# Fitting a minibinder to a Streptomyces DUF7739 protein

The site on this DUF7739 domain-containing protein from Streptomyces poses a problem of mixed chemistry. Nonpolar side chains lie among hydroxyls, amides and exposed loop backbone, so a binder must cover the greasy groups while replacing the hydrogen bonds that their polar neighbors make with water.

Target sequence: MGFSISHGVAGTRSALTISNLGNQLAHVLAANEWREIKYLFGGQFSDIVTIPPQEAFRIGDLLHQAADHRLMDPSWGILAREIGDAARMAGASGQNWTWS

Starting minibinder, 77 residues: SLAAIRAKVRKDLRSDYKNAEAQGYTPREFIKQMIKLTKGRLSKAKKPSKKIKLSAQLELIKSYHADLPALKAVLNA

Predicted complex (target, then binder):
């Protein structure tokens, strides 16, 4: 029970995995940065989420920043980067980024 | 169909638990978190078909919370 993330190789991730990633992101991002993206990483949305390309690119940049943070757990960093790559691919191609 | 929804929930629980187990979750902790997240998803659902699906999912997941042997059987299948 989870979310299929468009673009890249992020694939399908469980709601629990996404929620736990959100907890990790909250620990390594600045408070204002986390507030920008927390809506996506609660693991509790139910309808298709469609994110405009510019916002997707921004989210991807924040995910890469978090993945590179010195305090990020390496396994969570890998996941953050995979999802961030998908977001940046959508943004760079001018396409909407979807979670379904 | 309800049967298809329940079969998919069981399959998804098995897949999701492999990752959760690696993170240190017991079956009981795992199913409790899945109830919490599914309740949240149901509360935010707008489409009637999604509400019906999530309600059915939540009902099945709650039954596994109440029946640990059945939960373990599903997670190890």
């Amino acid at each position: 029970m989870g979310f299929s993330i468009s673009h890249g190789v992020a694939g399908t991730r469980s709601a629990l995995t996404i929620s736990n990633l959100g907890n990790q992101l909250a620990h390594v991002l600045a408070a204002n940065e986390w507030r920008e993206i927390k809506y996506l990483f609660g693991g509790q949305f139910s309808d298709i989420v469609t994110i405009p390309p510019q916002e997707a690119f921004r989210i991807g940049d924040l995910l890469h920043q978090a993945a590179d943070h010195r305090l990020m757990d390496p396994s969570w960093g890998i996941l953050a980067r995979e999802i961030g790559d998908a977001a940046r691919m959508a943004g760079a191609s001018g396409q909407n980024w979807t979670w379904s | 169909s309800l049967a298809a929804i329940r079969a998919k929930v069981r399959k998804d629980l098995r897949s999701d638990y492999k990752n959760a187990e690696a993170q240190g979750y017991t079956p009981r902790e795992f199913i409790k978190q899945m109830i919490k997240l599914t309740k949240g998803r149901l509360s935010k659902a707008k489409k009637p078909s999604k509400k019906i699906k999530l309600s059915a999912q939540l009902e099945l997941i709650k039954s596994y919370h109440a029946d640990l042997p059945a939960l373990k059987a599903v997670l190890n299948a």

Every structure and every effect on binding described here comes from computation, not experiment.

Initially, binder helix 1 meets target M1, S14, T17, N20 and W76. Helix 2 covers target A15 and L16 and reaches the target loop from Q44 to D47, which helix 3 also touches. Each candidate is made from the best design so far, called the reference, and compared with it. Target residues are always labeled as such; all others belong to the binder.

## 1. Positions 34 and 44

In silico, M to R at position 34 with K to H at position 44 should sharply lower affinity. In the reference, M34 lies against target M1 and L16, while K44 only grazes the target loop. The candidate has no reliable bound structure, but a charge placed between nonpolar side chains is a plausible cause.

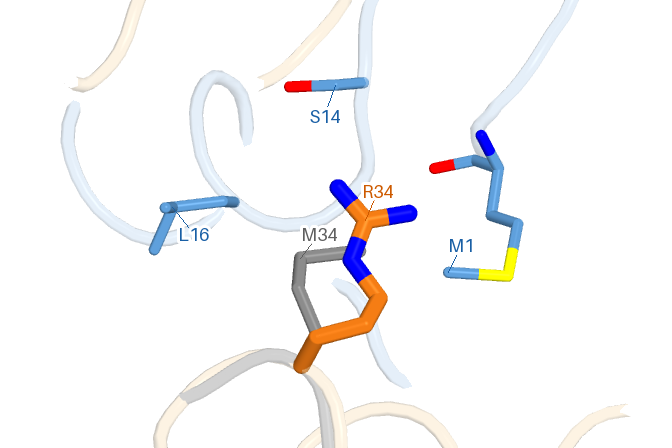
M to R at position 34, overlaid on the reference pose, with the old side chain gray, the new one orange, and target M1, S14 and L16 blue. Dashes in these pictures mark polar contacts in a single prediction; the discussion ignores those that don't recur across predictions.

## 2. Positions 37 and 41

Together, L to I at position 37 and R to V at position 41 greatly reduce predicted binding. L37 covers target A15 and L16, and R41 hydrogen-bonds to the backbone of target F45. No dependable pose emerges. Valine cannot make that side-chain bond, and both β-branched replacements may strain helix 2.

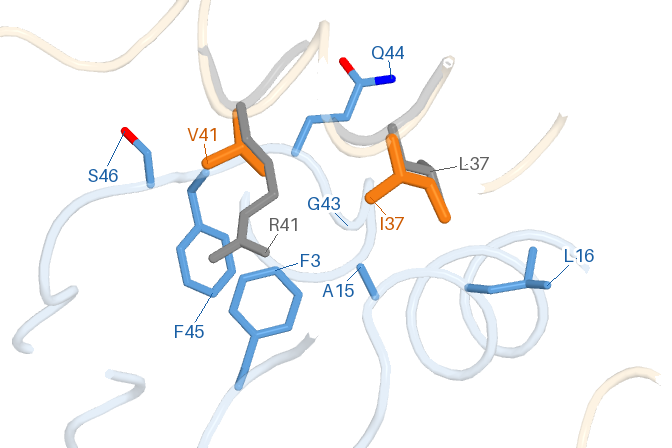
L to I at position 37 and R to V at position 41, overlaid on the reference pose near target A15, L16, Q44 and F45.

## 3. Positions 23 and 45

With Q to W at position 23 and A to Q at position 45, computed affinity falls steeply. Q23 hydrogen-bonds to target N20 and rests against target W76, while the A45 backbone bonds to target S46. Tryptophan may be too bulky here, although the candidate's placement is uncertain and either substitution could be responsible.

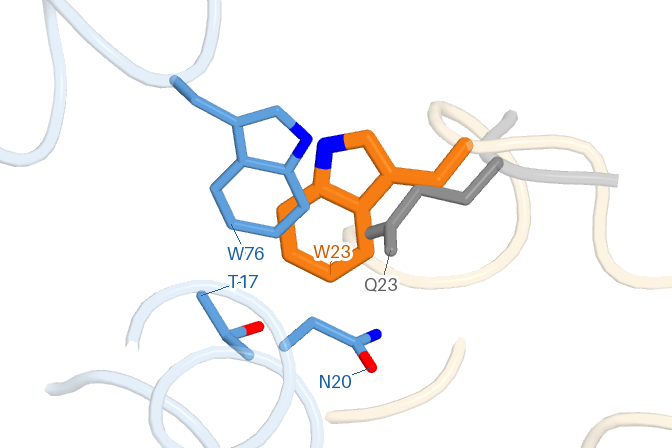
Q to W at position 23, with target T17, N20 and W76.

## 4. Positions 25 and 57

The binder bearing Y to T at position 25 and Q to V at position 57 is predicted to underperform the reference badly. From the loop after helix 1, Y25 covers target L16 and hydrogen-bonds to target N20; Q57 merely brushes target M1. The new contacts are unresolved, but threonine is probably too short to fill tyrosine's roles.

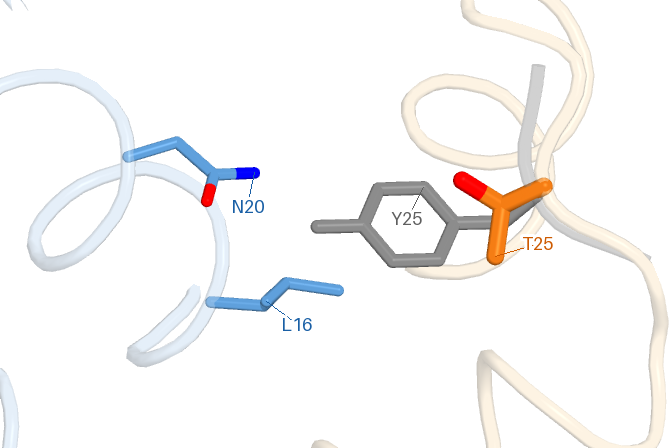
Y to T at position 25, overlaid on the reference pose beside target L16 and N20.

## 5. Positions 20 and 30

By calculation, A to G at position 20 with F to V at position 30 should weaken binding severely. F30 presses against target L16, which A20 touches lightly. No trustworthy complex results. Smaller residues could leave that leucine uncovered, and glycine could also loosen helix 1.

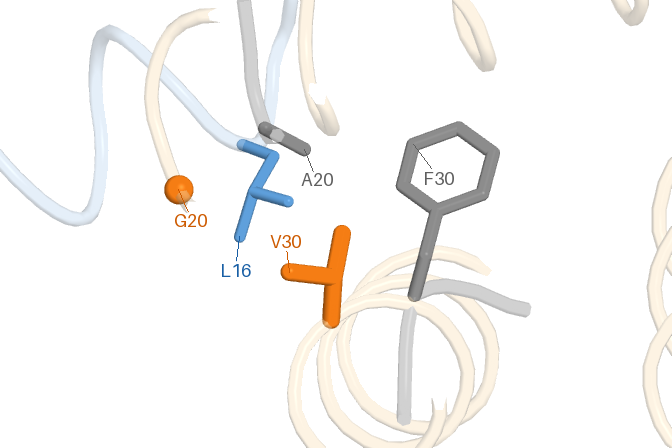
A to G at position 20 and F to V at position 30, with target L16.

## 6. Positions 25 and 33

The effect of Y to F at position 25 with Q to M at position 33 is a large loss of predicted binding. Both original residues contact target L16. Phenylalanine keeps the ring but lacks the hydroxyl for bonding to target N20. That loss may matter, though the second substitution and an unreliable pose leave the cause open.

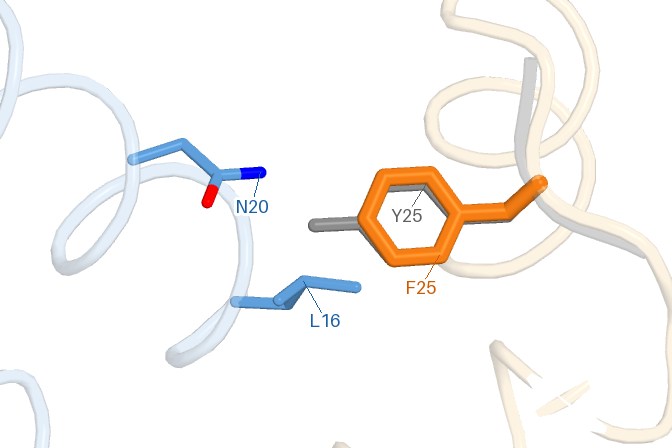
Y to F at position 25, overlaid on the reference pose beside target L16 and N20.

## 7. Positions 25 and 50

For Y to E at position 25 with K to G at position 50, expected affinity drops far below the reference. The candidate cannot be placed with confidence. Glutamate presumably covers target L16 poorly, while glycine removes the side chain that bonds to the backbone of target S46.

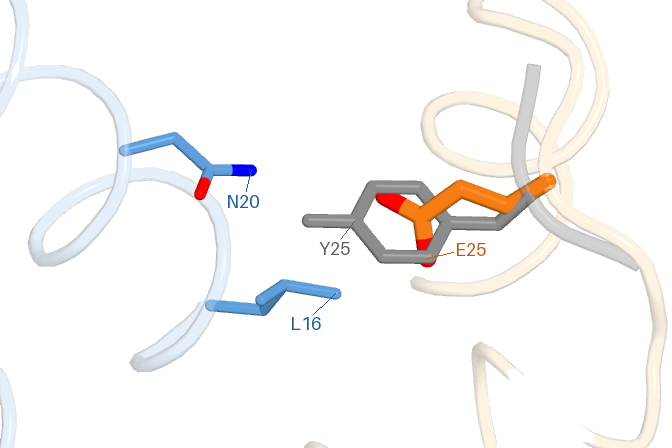
Y to E at position 25, overlaid on the reference pose beside target L16 and N20.

## 8. Position 41

The candidate carrying only R to W at position 41 performs far worse than the reference in the model. Arginine lies along target Q44 and donates a hydrogen bond to the backbone of target F45. Tryptophan yields no credible pose, suggesting that a rigid ring cannot replace this long, flexible donor.

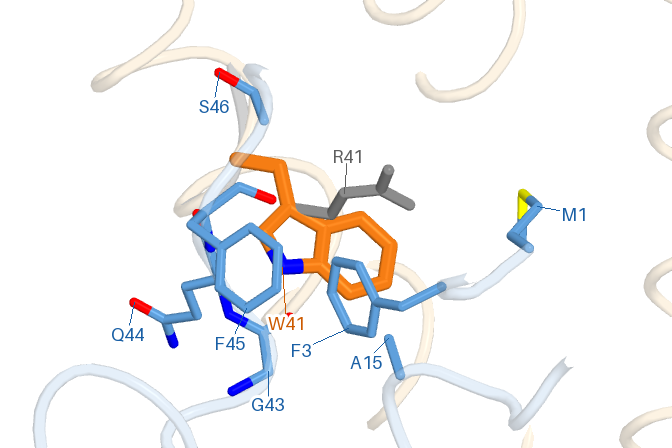
R to W at position 41, overlaid on the reference pose near target F3, Q44, F45 and S46.

## 9. Positions 41 and 45

In silico, R to S at position 41 with A to L at position 45 should greatly lower affinity. Both original residues bond to target S46 through their backbones. The new arrangement is undetermined, but serine probably cannot reach target F45, consistent with a need for arginine's length and polarity.

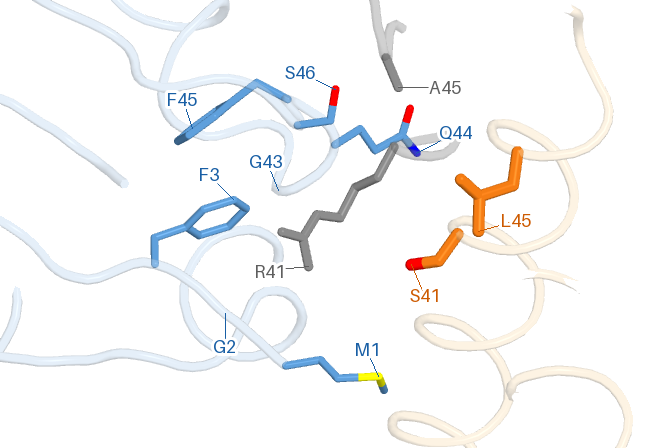
R to S at position 41 and A to L at position 45, overlaid on the reference pose near target Q44, F45 and S46.

## 10. Position 19

Substituting N to E at position 19 strongly boosts predicted binding. On helix 1, N19 hydrogen-bonds to target T17. E19 keeps that partner and adds both the side chain and backbone of target S14, probably because the longer carboxylate reaches more donors. Elsewhere, Q23 gains a bond to target T17, D12 loses its bond to the target M1 backbone, and M34 leaves target L16. This candidate becomes the reference.

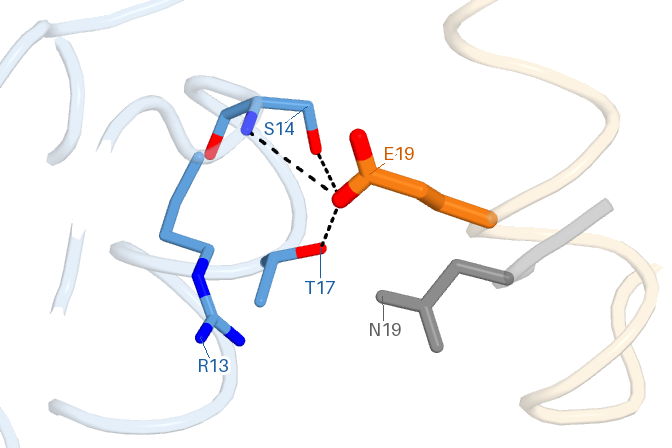
N to E at position 19, with target R13, S14 and T17.

## 11. Positions 16 and 30

With D to L at position 16 and F to Y at position 30, modeled affinity falls sharply. D16 bonds to the backbone of target M1 and contacts target S14. Leucine's side chain cannot hydrogen-bond, and tyrosine brings a hydroxyl to the ring that covers target L16. Either could hurt, and no reliable structure distinguishes them.

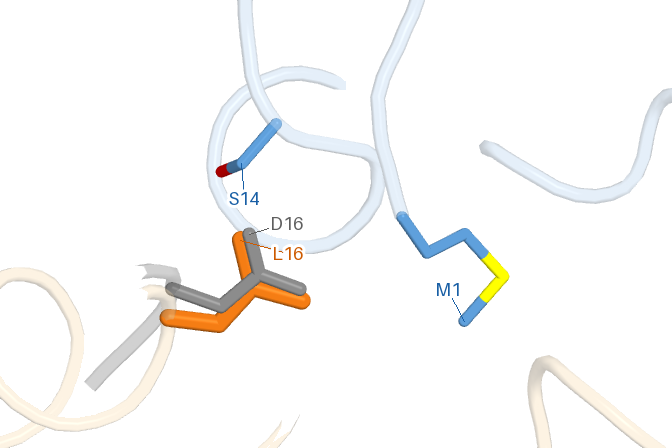
D to L at position 16, with target M1 and S14.

## 12. Positions 9 and 44

The binder bearing V to A at position 9 and K to N at position 44 is predicted to outperform the reference. K44 rests against target Q44, whereas N44 hydrogen-bonds to its backbone. A9 grazes target M1, where V9 has no lasting contact. L13 also settles against target M1, and R41 against target F3. The shorter side chains may permit a closer fit, though their contributions cannot be separated. Both are carried forward.

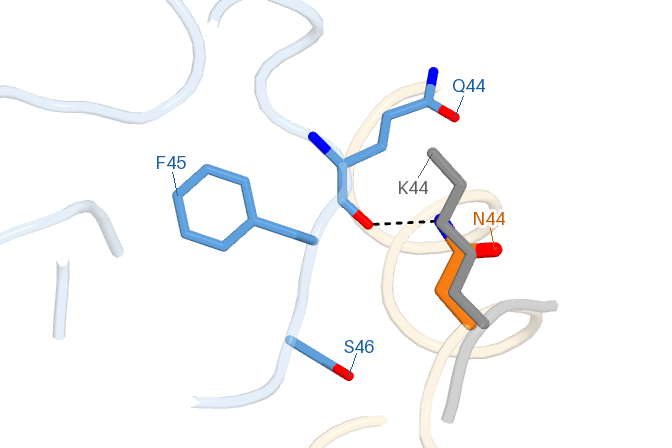
K to N at position 44, with target Q44, F45 and S46.

## 13. Positions 12 and 16

By calculation, D to P at position 12 with D to E at position 16 should lower affinity drastically. P12 retains little of the contact D12 makes with target M1. E16, however, keeps the bond to the target M1 backbone and adds another to that of target G2. Contacts alone explain the loss poorly; proline may disrupt helix 1.

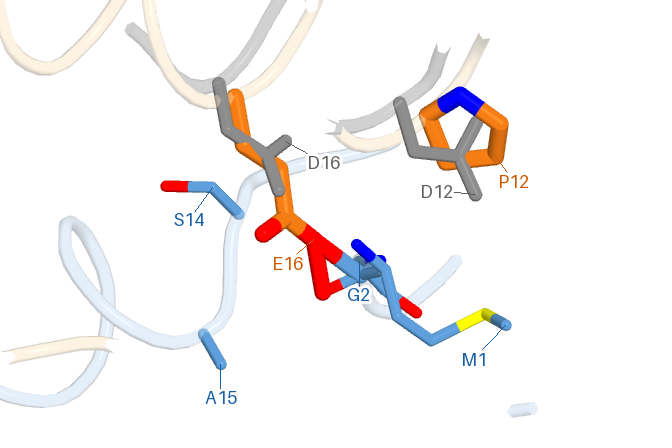
D to P at position 12 and D to E at position 16, with target M1, G2, S14 and A15.

## 14. Positions 50 and 54

Together, K to E at position 50 and L to F at position 54 improve predicted binding. On helix 3, K50 bonds to the backbone of target S46, whereas E50 bonds to its side chain. F54 packs against this serine, which L54 hardly reaches, and L37 gains contact with target Q44. E50 also lies against the like-charged target D47, but the combined gains apparently outweigh any repulsion. Both substitutions enter the reference.

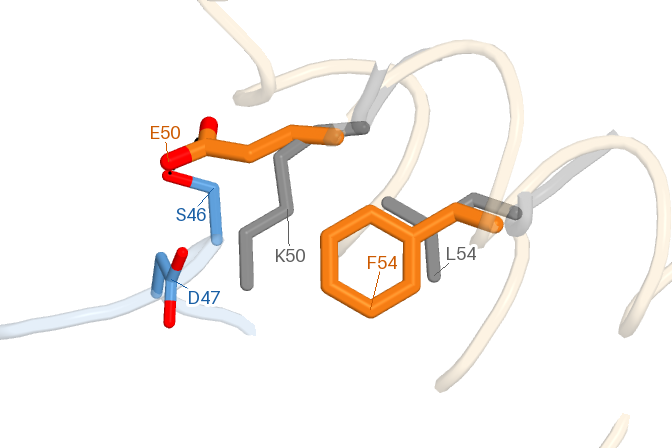
K to E at position 50 and L to F at position 54, with target S46 and D47.

## 15. Positions 36 and 61

For K to S at position 36 with I to L at position 61, computed affinity stays about level. Either residue at position 36 only skims target Q44. L61 meets target M1 more fully than I61 now does, without evident net benefit. Neither substitution is kept.

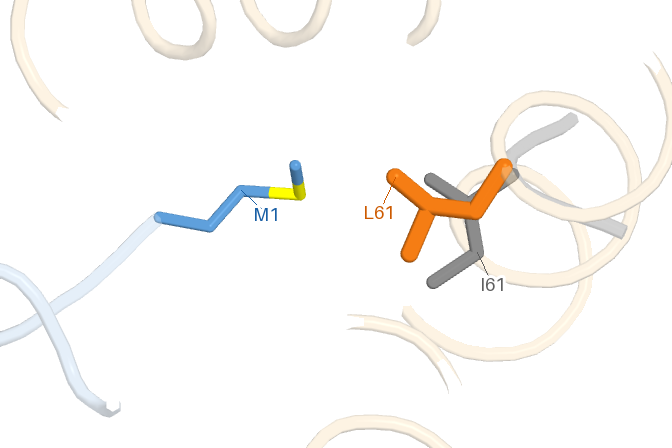
I to L at position 61, with target M1.

## 16. Position 25

The candidate carrying Y to L at position 25 falls far short of the reference in the model. L25 loses tyrosine's contacts with target L16 and N20. L13 also leaves target M1, and hydrogen bonds from E19 to the target S14 side chain and from Q23 to target N20 disappear. New contacts of M34 with target L16 and N44 with target Q44 do not compensate. Tyrosine may therefore help seat helix 1.

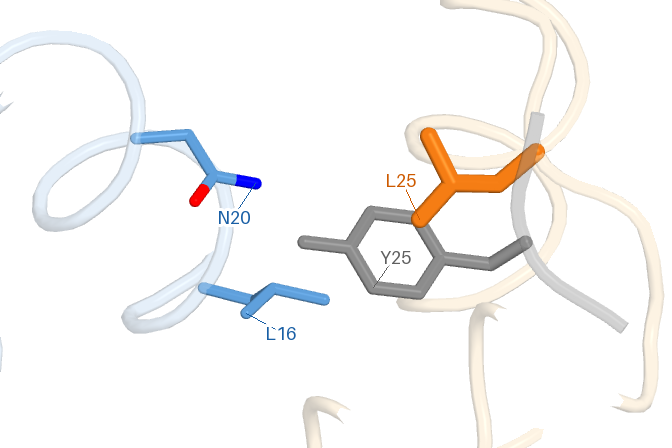
Y to L at position 25, with target L16 and N20.

## What this target wants from a binder

Candidate 14 is the best design, with far stronger predicted binding than the start and a confidently modeled interface. It carries A9, E19, N44, E50 and F54.

Final sequence: SLAAIRAKARKDLRSDYKEAEAQGYTPREFIKQMIKLTKGRLSNAKKPSEKIKFSAQLELIKSYHADLPALKAVLNA

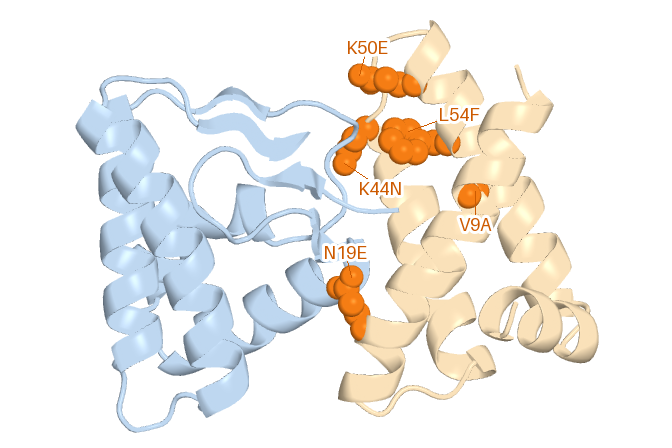
The final complex, with the target pale blue, the binder pale orange, and side chains that differ from the start as orange spheres.

The predictions favor packing around target L16, supplied by Y25, F30, Q33 and L37, and around target M1, supplied by D12, L13, M34 and Q57. Polar D16 and Q23 add hydrogen bonds alongside. Single substitutions give the clearest preferences: glutamate at position 19 for target S14 and T17, tyrosine at 25 for target L16 and N20, and arginine at 41 for the target F45 backbone. Paired substitutions support, less directly, a small residue at 9 with an amide at 44, and a carboxylate at 50 with an aromatic ring at 54.

The predictions disfavor every tested replacement of Y25 or R41. More tentatively, they argue against charge at position 34, reduced cover over target L16, and proline or glycine within the contacting helices.